Target, the DUF3791 domain-containing protein from Prevotellaceae: MFSVKDIAEYIVALIAAFANYYQMTEVEAYRYLSSHGAIKVAHDFYDVMHTQSFDDMVQSMASYCRRNGGSL

Starting antibody Fv, numbered sequentially along each chain: VH: QVQLVQSGAEVKKPGSSVKVSCKASGGSLDEFAISWVRQAPGQGLEYLGEVLLVLDNANYNKKFKGRVTITADKSTSTAYMELSSLRSEDTAVYYCARLGARTGSKEYATDYWGQGTMVTVSS VL: DVVMTQSPLSLPVTLGQPASISCRSSQSVSKFGGSNYLNWFQQRPGQSPRRLIYKASIRDSGVPDRFSGSGSGTDFTLKISRVEAEDVGVYYCMQMVQFPYTFGQGTKLEIK

Here is the predicted structure of the unmutated complex.
């Protein structure tokens, strides 16, 4: 069975965690993560990422974005 | 079809280190995570950790108290597991595997395991 | 860590008869969306493990339909409807809901 609902809920939660960590709105966090390819990574690697803490994954996503043109 | 081929058997003395390689063919390392699992003779499976190259992320089972290091080399499509400060209890077959499925991949409904690498720790 | 407990640990079965293996987790392996992140593996003598079932009930590609998985939350079952000689080996459940991933102790299936 396809886990589309689980992945969508995870990505929403990850965006919220990222927004909270960097003290921005969820719209701003989504735009930042999406523009640097991080949303696609969260979709494609959900099976590994969801098992780890949000704090760790927010930091890994920020690092990924920095390697892909991001300033945060 | 992805294949995972591991380095050969090793005999080590207590206190030394071992580094096992796992070469992937038929796919890029940055398209999936590589996990490491071990099995002591006659015993069950034990998870060591994983590396996810796309995020430059490695995670380790804290049971090994920082003795395990998992890395990967994208240019050679090879992952590595290094276990330091070896003890006789570390005698086991060490497997690399792709256990998780990449979402949207047509191959997500199968796993891949290396053939295993026997590591014997004896004085 | 999530502790996975299998029963029985040894399972002698008459050829052609059904077999059933239980796996219980110390905490739920279910995520908010309802998926159960519980896998079943088979390890034939002298071979690497092979996944049979993922997400509690979905068979991997090429796995015979005599294998089925069921359960939710903390209680799971692997069933073999009719045991064949090639089914000899050790069967493990594994949770992939929380790092580090953990295996059950294994169930050794033998033909008696």
């Amino acid at each position: 069975m396809f886990s589309v609902k689980d992945i969508a809920e995870y990505i929403v939660a990850l965006i919220a965690a990222f927004a909270n960590y960097y003290q921005m709105t969820e719209v701003e966090a989504y735009r930042y993560l999406s523009s640097h390819g991080a949303i696609k990574v969260a979709h494609d690697f959900y099976d590994v990422m969801h098992t780890q803490s949000f704090d760790d994954m927010v930091q890994s996503m920020a690092s990924y974005c920095r390697r892909n043109g991001g300033s945060l | 079809q992805v294949q995972l081929v591991q380095s050969g058997a090793e005999v080590k003395k207590p206190g030394s280190s071992v580094k096992v390689s796992c070469k992937a063919s038929g796919g890029s390392l940055d398209e999936f995570a590589i996990s490491w699992v071990r099995q002591a003779p006659g015993q069950g499976l034990e998870y060591l950790g994983e590396v996810l190259l796309v995020l430059d992320n490695a995670n380790y089972n804290k049971k090994f108290k920082g003795r395990v290091t998992i890395t990967a080399d994208k240019s050679t499509s090879t992952a590595y597991m290094e276990l330091s400060s070896l003890r006789s209890e570390d005698t086991a077959v060490y497997y690399c595997a792709r256990l998780g499925a990449r979402t949207g991949s047509k191959e997500y409904a199968t796993d891949y395991w290396g053939q295993g690498t026997m590591v014997t720790v004896s004085s | 860590d999530v502790v996975m407990t299998q029963s029985p640990l040894s399972l002698p079965v008459t050829l052609g008869q059904p077999a059933s293996i239980s796996c219980r987790s110390s905490q739920s392996v279910s995520k908010f969306g309802g998926s159960n992140y519980l896998n079943w593996f088979q390890q034939r003598p002298g071979q690497s493990p092979r996944r049979l079932i993922y997400k509690a009930s979905i068979r991997d590609s090429g796995v015979p339909d005599r294998f089925s998985g069921s359960g939710s939350g903390t209680d799971f079952t692997l069933k073999i409807s009719r045991v064949e000689a090639e089914d000899v080996g050790v069967y493990y459940c594994m949770q992939m809901v929380q790092f580090p991933y953990t295996f059950g102790q294994g169930t050794k299936l033998e033909i008696k």

All structures and binding outcomes here were predicted by computation, and none was measured.

## Candidate 1: VH position 55

VH L55→W in CDR-H2 made the binder far less potent in prediction than its parent sequence, the starting design. Leucine had nestled among target V41, M49, S60 and Y64. Tryptophan gave no reliable bound model, so its contacts were unknown, but the indole was probably too large for this mostly hydrophobic pocket.

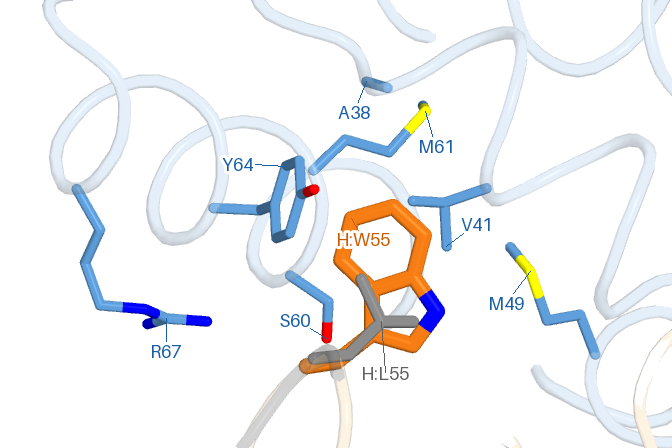
VH L55→W near target V41, M49, S60 and Y64, with the old side chain gray, the new one orange and target residues blue. Throughout, dashed lines are the polar contacts of just the one model drawn; the description keeps to bonds found in a majority of the models.

## Candidate 2: VH position 108

VH Y108→R in CDR-H3 was predicted to disfavor binding. Neither residue touched the target consistently, so the contacts did not explain the loss.

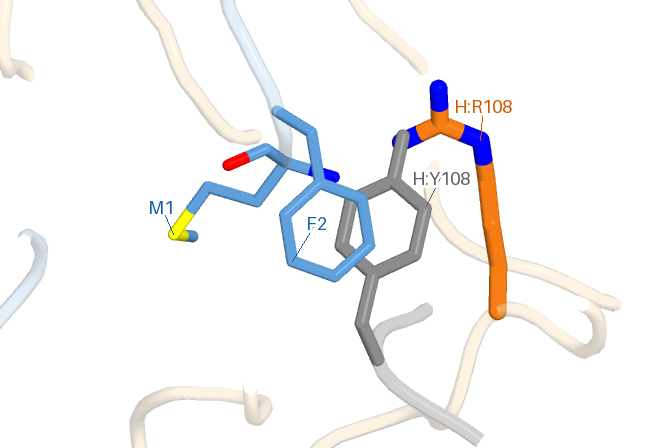
VH Y108→R, shown with target M1 and F2.

## Candidate 3: VL position 31

With VL K31→L in CDR-L1, modelled engagement waned. Lysine had hydrogen-bonded to the backbone of target H50, whereas leucine only grazed target D6, Y46 and H50. VL Y37 also lost its hold on target Y46. New packing around target M1 and F2 apparently could not replace these interactions.

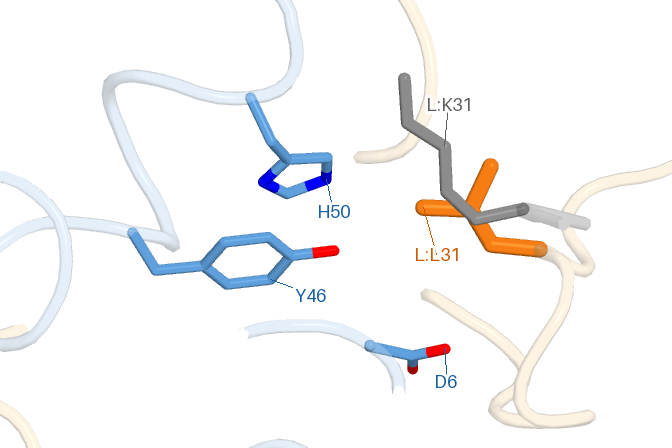
VL K31→L beside target D6, Y46 and H50.

## Candidate 4: VL position 35

After VL S35→G in CDR-L1, predicted affinity improved, and this candidate became the parent sequence. Serine had hydrogen-bonded to target D6, and glycine did so through its backbone. The VL G33 backbone gained a bond to target S3, and VH Y108 reached target F2, although packing on target I7 and E9 lapsed. Removing the side chain may have let the loop settle more comfortably against the target.

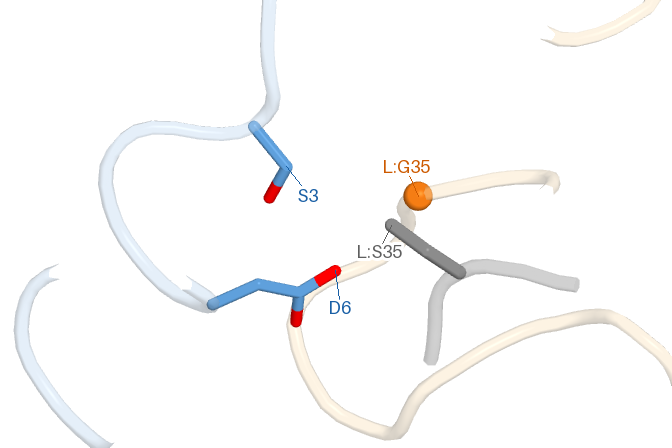
VL S35→G beside target S3 and D6.

## Candidate 5: VH position 32

VH F32→Y in CDR-H1 was a computed improvement on the parent sequence and was carried forward. Both rings only brushed target F45. The added hydroxyl may suit a partly exposed position, but no new contact accounted for the gain.

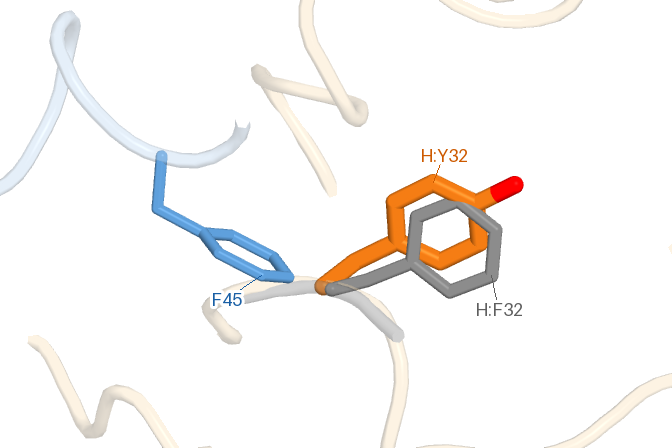
VH F32→Y near target F45.

## Candidate 6: VH position 52

VH L52→I in CDR-H2 left the binder about equally potent in prediction and was not kept. Both isomers lay against target F45 and V48, suggesting that this hydrophobic patch accepted either branching pattern. Nearby, VH N59 gained a hydrogen bond to target Q52, while VH A33 and L55 lost some packing.

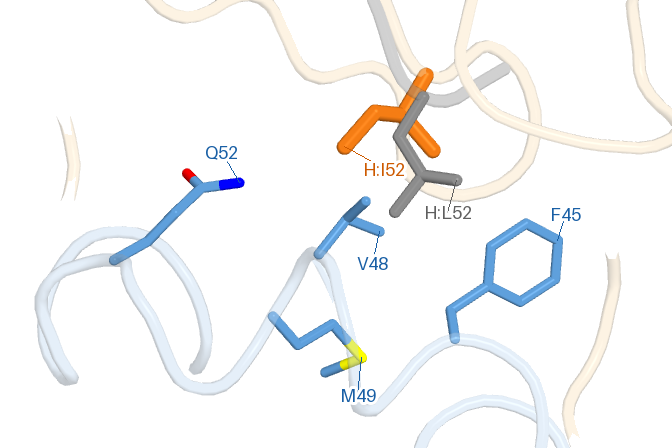
VH L52→I with target F45, V48, M49 and Q52.

## Candidate 7: VH position 104

VH G104→R in CDR-H3 strongly disfavored binding in the model. Glycine had made no lasting contact. Arginine formed a salt bridge with target D44 but also approached the positive charge of target K40, and CDR-L1 lost hydrogen bonds to target D6 and Y46. Repulsion, lost glycine flexibility or a shifted fit may have outweighed the salt bridge.

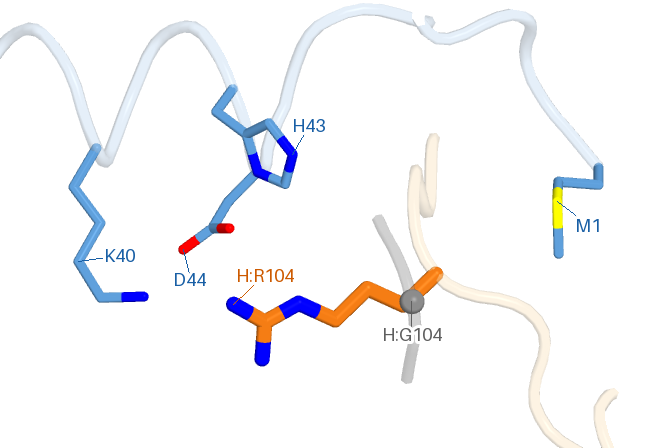
VH G104→R near target K40, H43 and D44.

## Candidate 8: VH position 108

With VH Y108→G, predicted engagement waned sharply. In the current parent sequence, this tyrosine rested against target D47 and hydrogen-bonded to it. Glycine kept neither interaction, and VH T103 lost hydrogen bonds to the backbone of target H43 and D44. Since arginine had also fared worse when the tyrosine had no steady contact, the ring may help shape CDR-H3 itself.

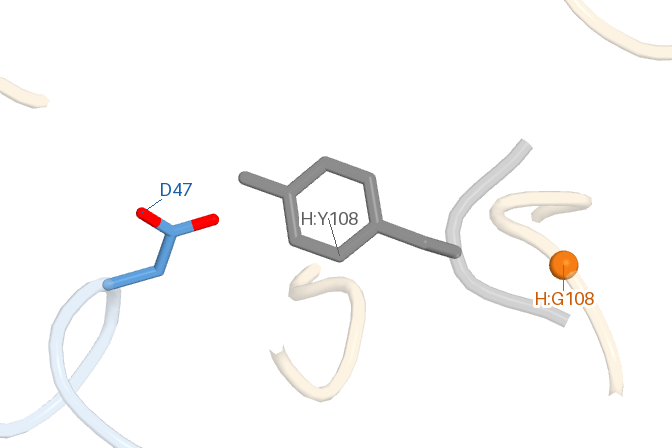
VH Y108→G beside target D47.

## Candidate 9: VH position 55

After VH L55→D, expected affinity was greatly reduced. Leucine had fitted among target V41, M49, S60 and Y64, whereas aspartate yielded no trustworthy placement of the binder. Burying a carboxylate among nonpolar groups is costly. Together with the tryptophan result, this suggested a pocket selective for both size and hydrophobicity.

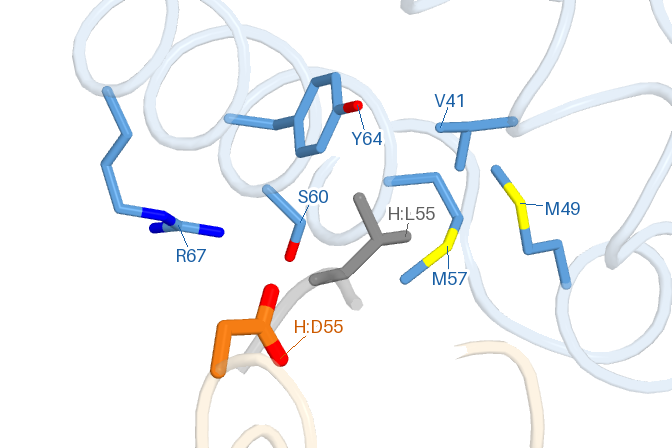
VH L55→D laid onto the parent sequence's pose, amid target V41, M49, S60 and Y64.

## Candidate 10: VL position 35

VL G35→S, which restored the starting residue, was a predicted regression from the parent sequence. A serine hydrogen bond to target D6 replaced glycine's backbone bond, and VL Y37 no longer leaned on that aspartate. VH gained bonds to target Q52 and S60, evidently without compensating. Glycine was thus preferred in both directions of the swap, and it stayed.

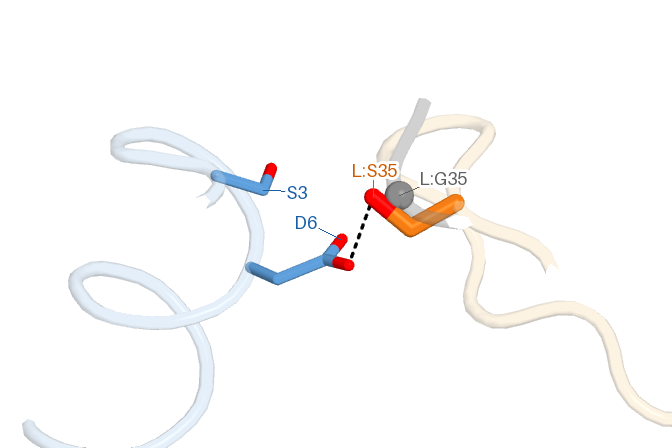
VL G35→S beside target S3 and D6.

## Candidate 11: VL position 33

VL G33→S in CDR-L1 was predicted to render the binder far less potent. Serine kept glycine's backbone bond to target D6, added hydrogen bonds to target S3 and D6, and touched target K5. However, VL G35 lost its bond to target D6, and VL Y37 its packing there. The added side chain may have made its own contacts at the expense of the loop's overall fit.

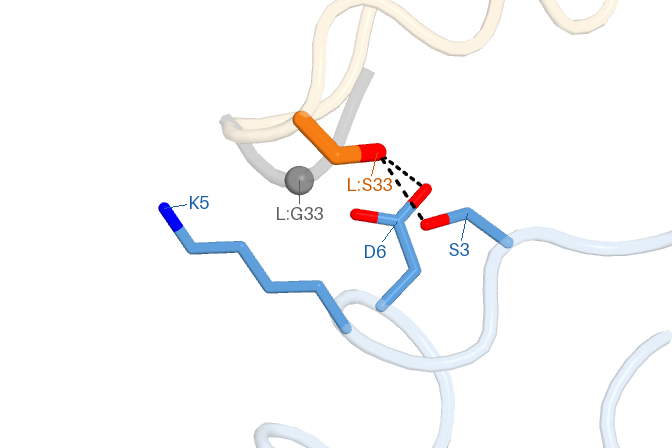
VL G33→S with target S3, K5 and D6.

## Candidate 12: VL position 31

VL K31→F heavily disfavored computed binding. Lysine had lain against target D6 and hydrogen-bonded to target H50. Phenylalanine instead packed against target Y10, Y46 and H50, while backbone bonds from VL G33 to target D6 and from VL M96 to target H50 disappeared. As with leucine, a nonpolar group seemed a poor substitute for a charged hydrogen-bond donor near an aspartate.

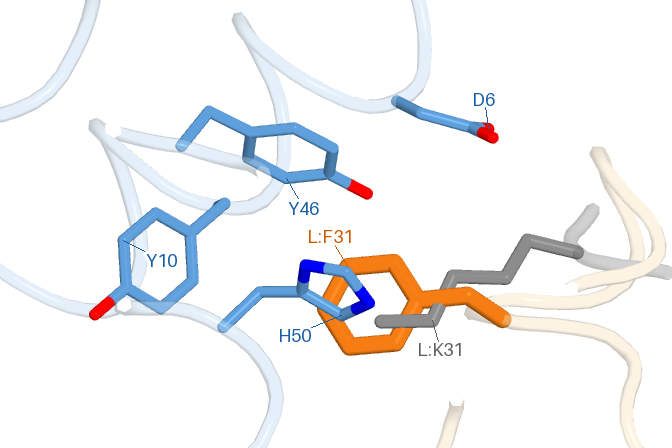
VL K31→F among target D6, Y10, Y46 and H50.

## Candidate 13: VH position 32

Modelled engagement by the VH Y32→E variant weakened. Glutamate, like tyrosine, only skimmed target F45, and elsewhere VL Y37 lost its packing on target D6. The local contacts explained little, though an aromatic ring here may support the neighboring loops better than a carboxylate.

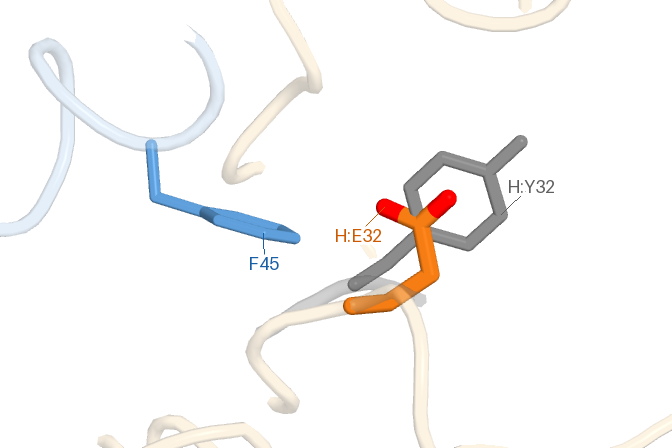
VH Y32→E near target F45.

## Candidate 14: VH position 57

After VH N57→Y in CDR-H2, predicted affinity rose, and this candidate became the parent sequence. Asparagine had hydrogen-bonded to target Q52. Tyrosine bonded to both target Q52 and D56 and packed against them and target M57. VH E50 and N59 also gained bonds to target Q52, and VL F99 a backbone bond to target T51, although some packing was lost nearby. The larger polar side chain probably helped by covering more surface while preserving hydrogen bonding.

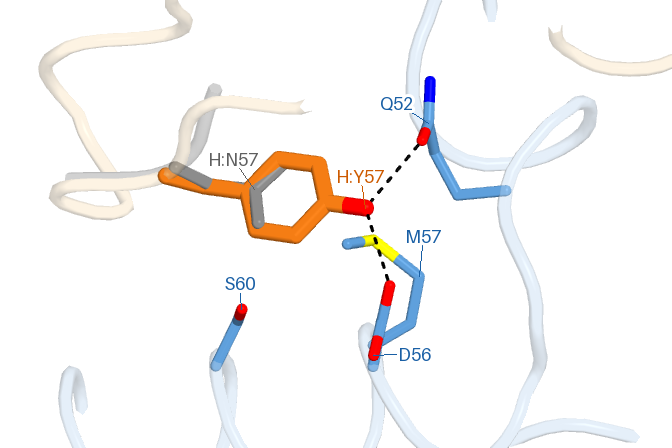
VH N57→Y with target Q52, D56, M57 and S60.

## Candidate 15: VH position 100

VH G100→A in CDR-H3 brought essentially no predicted change from the parent sequence and was not adopted. Glycine had hardly reached target D47, whereas alanine packed against it, and VH Y108 gained a hydrogen bond to the same residue. The methyl group seemed to fit without offering a net benefit.

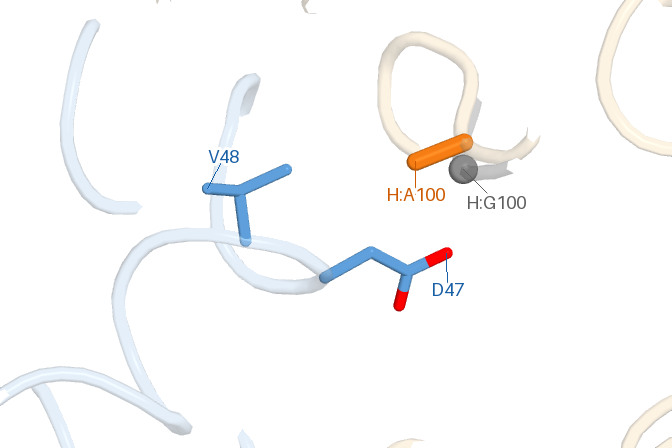
VH G100→A beside target D47 and V48.

## The resulting design and the target's preferences

The best design was candidate 14, carrying VH F32→Y, VH N57→Y and VL S35→G: VH: QVQLVQSGAEVKKPGSSVKVSCKASGGSLDEYAISWVRQAPGQGLEYLGEVLLVLDYANYNKKFKGRVTITADKSTSTAYMELSSLRSEDTAVYYCARLGARTGSKEYATDYWGQGTMVTVSS VL: DVVMTQSPLSLPVTLGQPASISCRSSQSVSKFGGGNYLNWFQQRPGQSPRRLIYKASIRDSGVPDRFSGSGSGTDFTLKISRVEAEDVGVYYCMQMVQFPYTFGQGTKLEIK

It was predicted to bind far better than the starting design, with a confidently modelled interface.

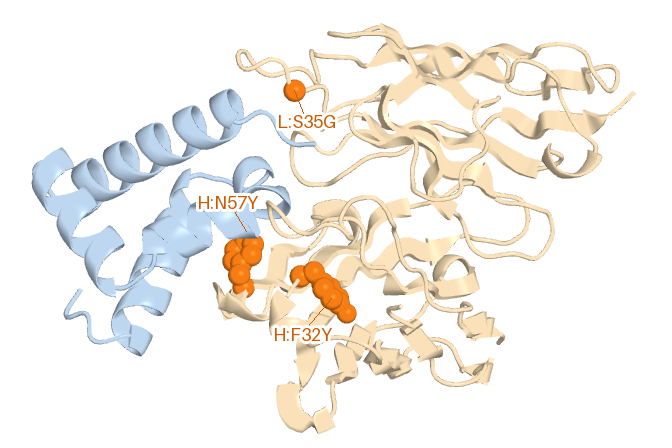
The whole final complex, with the target pale blue, the binder pale orange and side chains that differ from the start as orange spheres.

In CDR-H2, the predictions favored medium-sized aliphatic side chains on the target's hydrophobic surface: leucine at VH 55, and leucine or isoleucine at VH 52. Beside these, they favored tyrosine at VH 57, which joined VH E50 and N59 in bonding to target Q52. Tyrosine was also preferred at VH 32 and VH 108, despite faint or shifting contacts. VH R102 and T103 held target D44 and its neighbors, and VL F99 and Y101 held target T51, but none of these was varied.

Around target D6 and H50, the predictions favored a polar CDR-L1 with lysine at VL 31 and glycines at VL 33 and VL 35 bonding through their backbones, supported by the unvaried VL Y37. They argued against serine at either glycine, nonpolar residues at VL 31, a bulky or acidic residue at VH 55, glutamate at VH 32, arginine at VH 104 and loss of the ring at VH 108. Extra contacts alone were a poor guide, since several swaps that added them while disturbing the network around target D6 were predicted to bind far worse.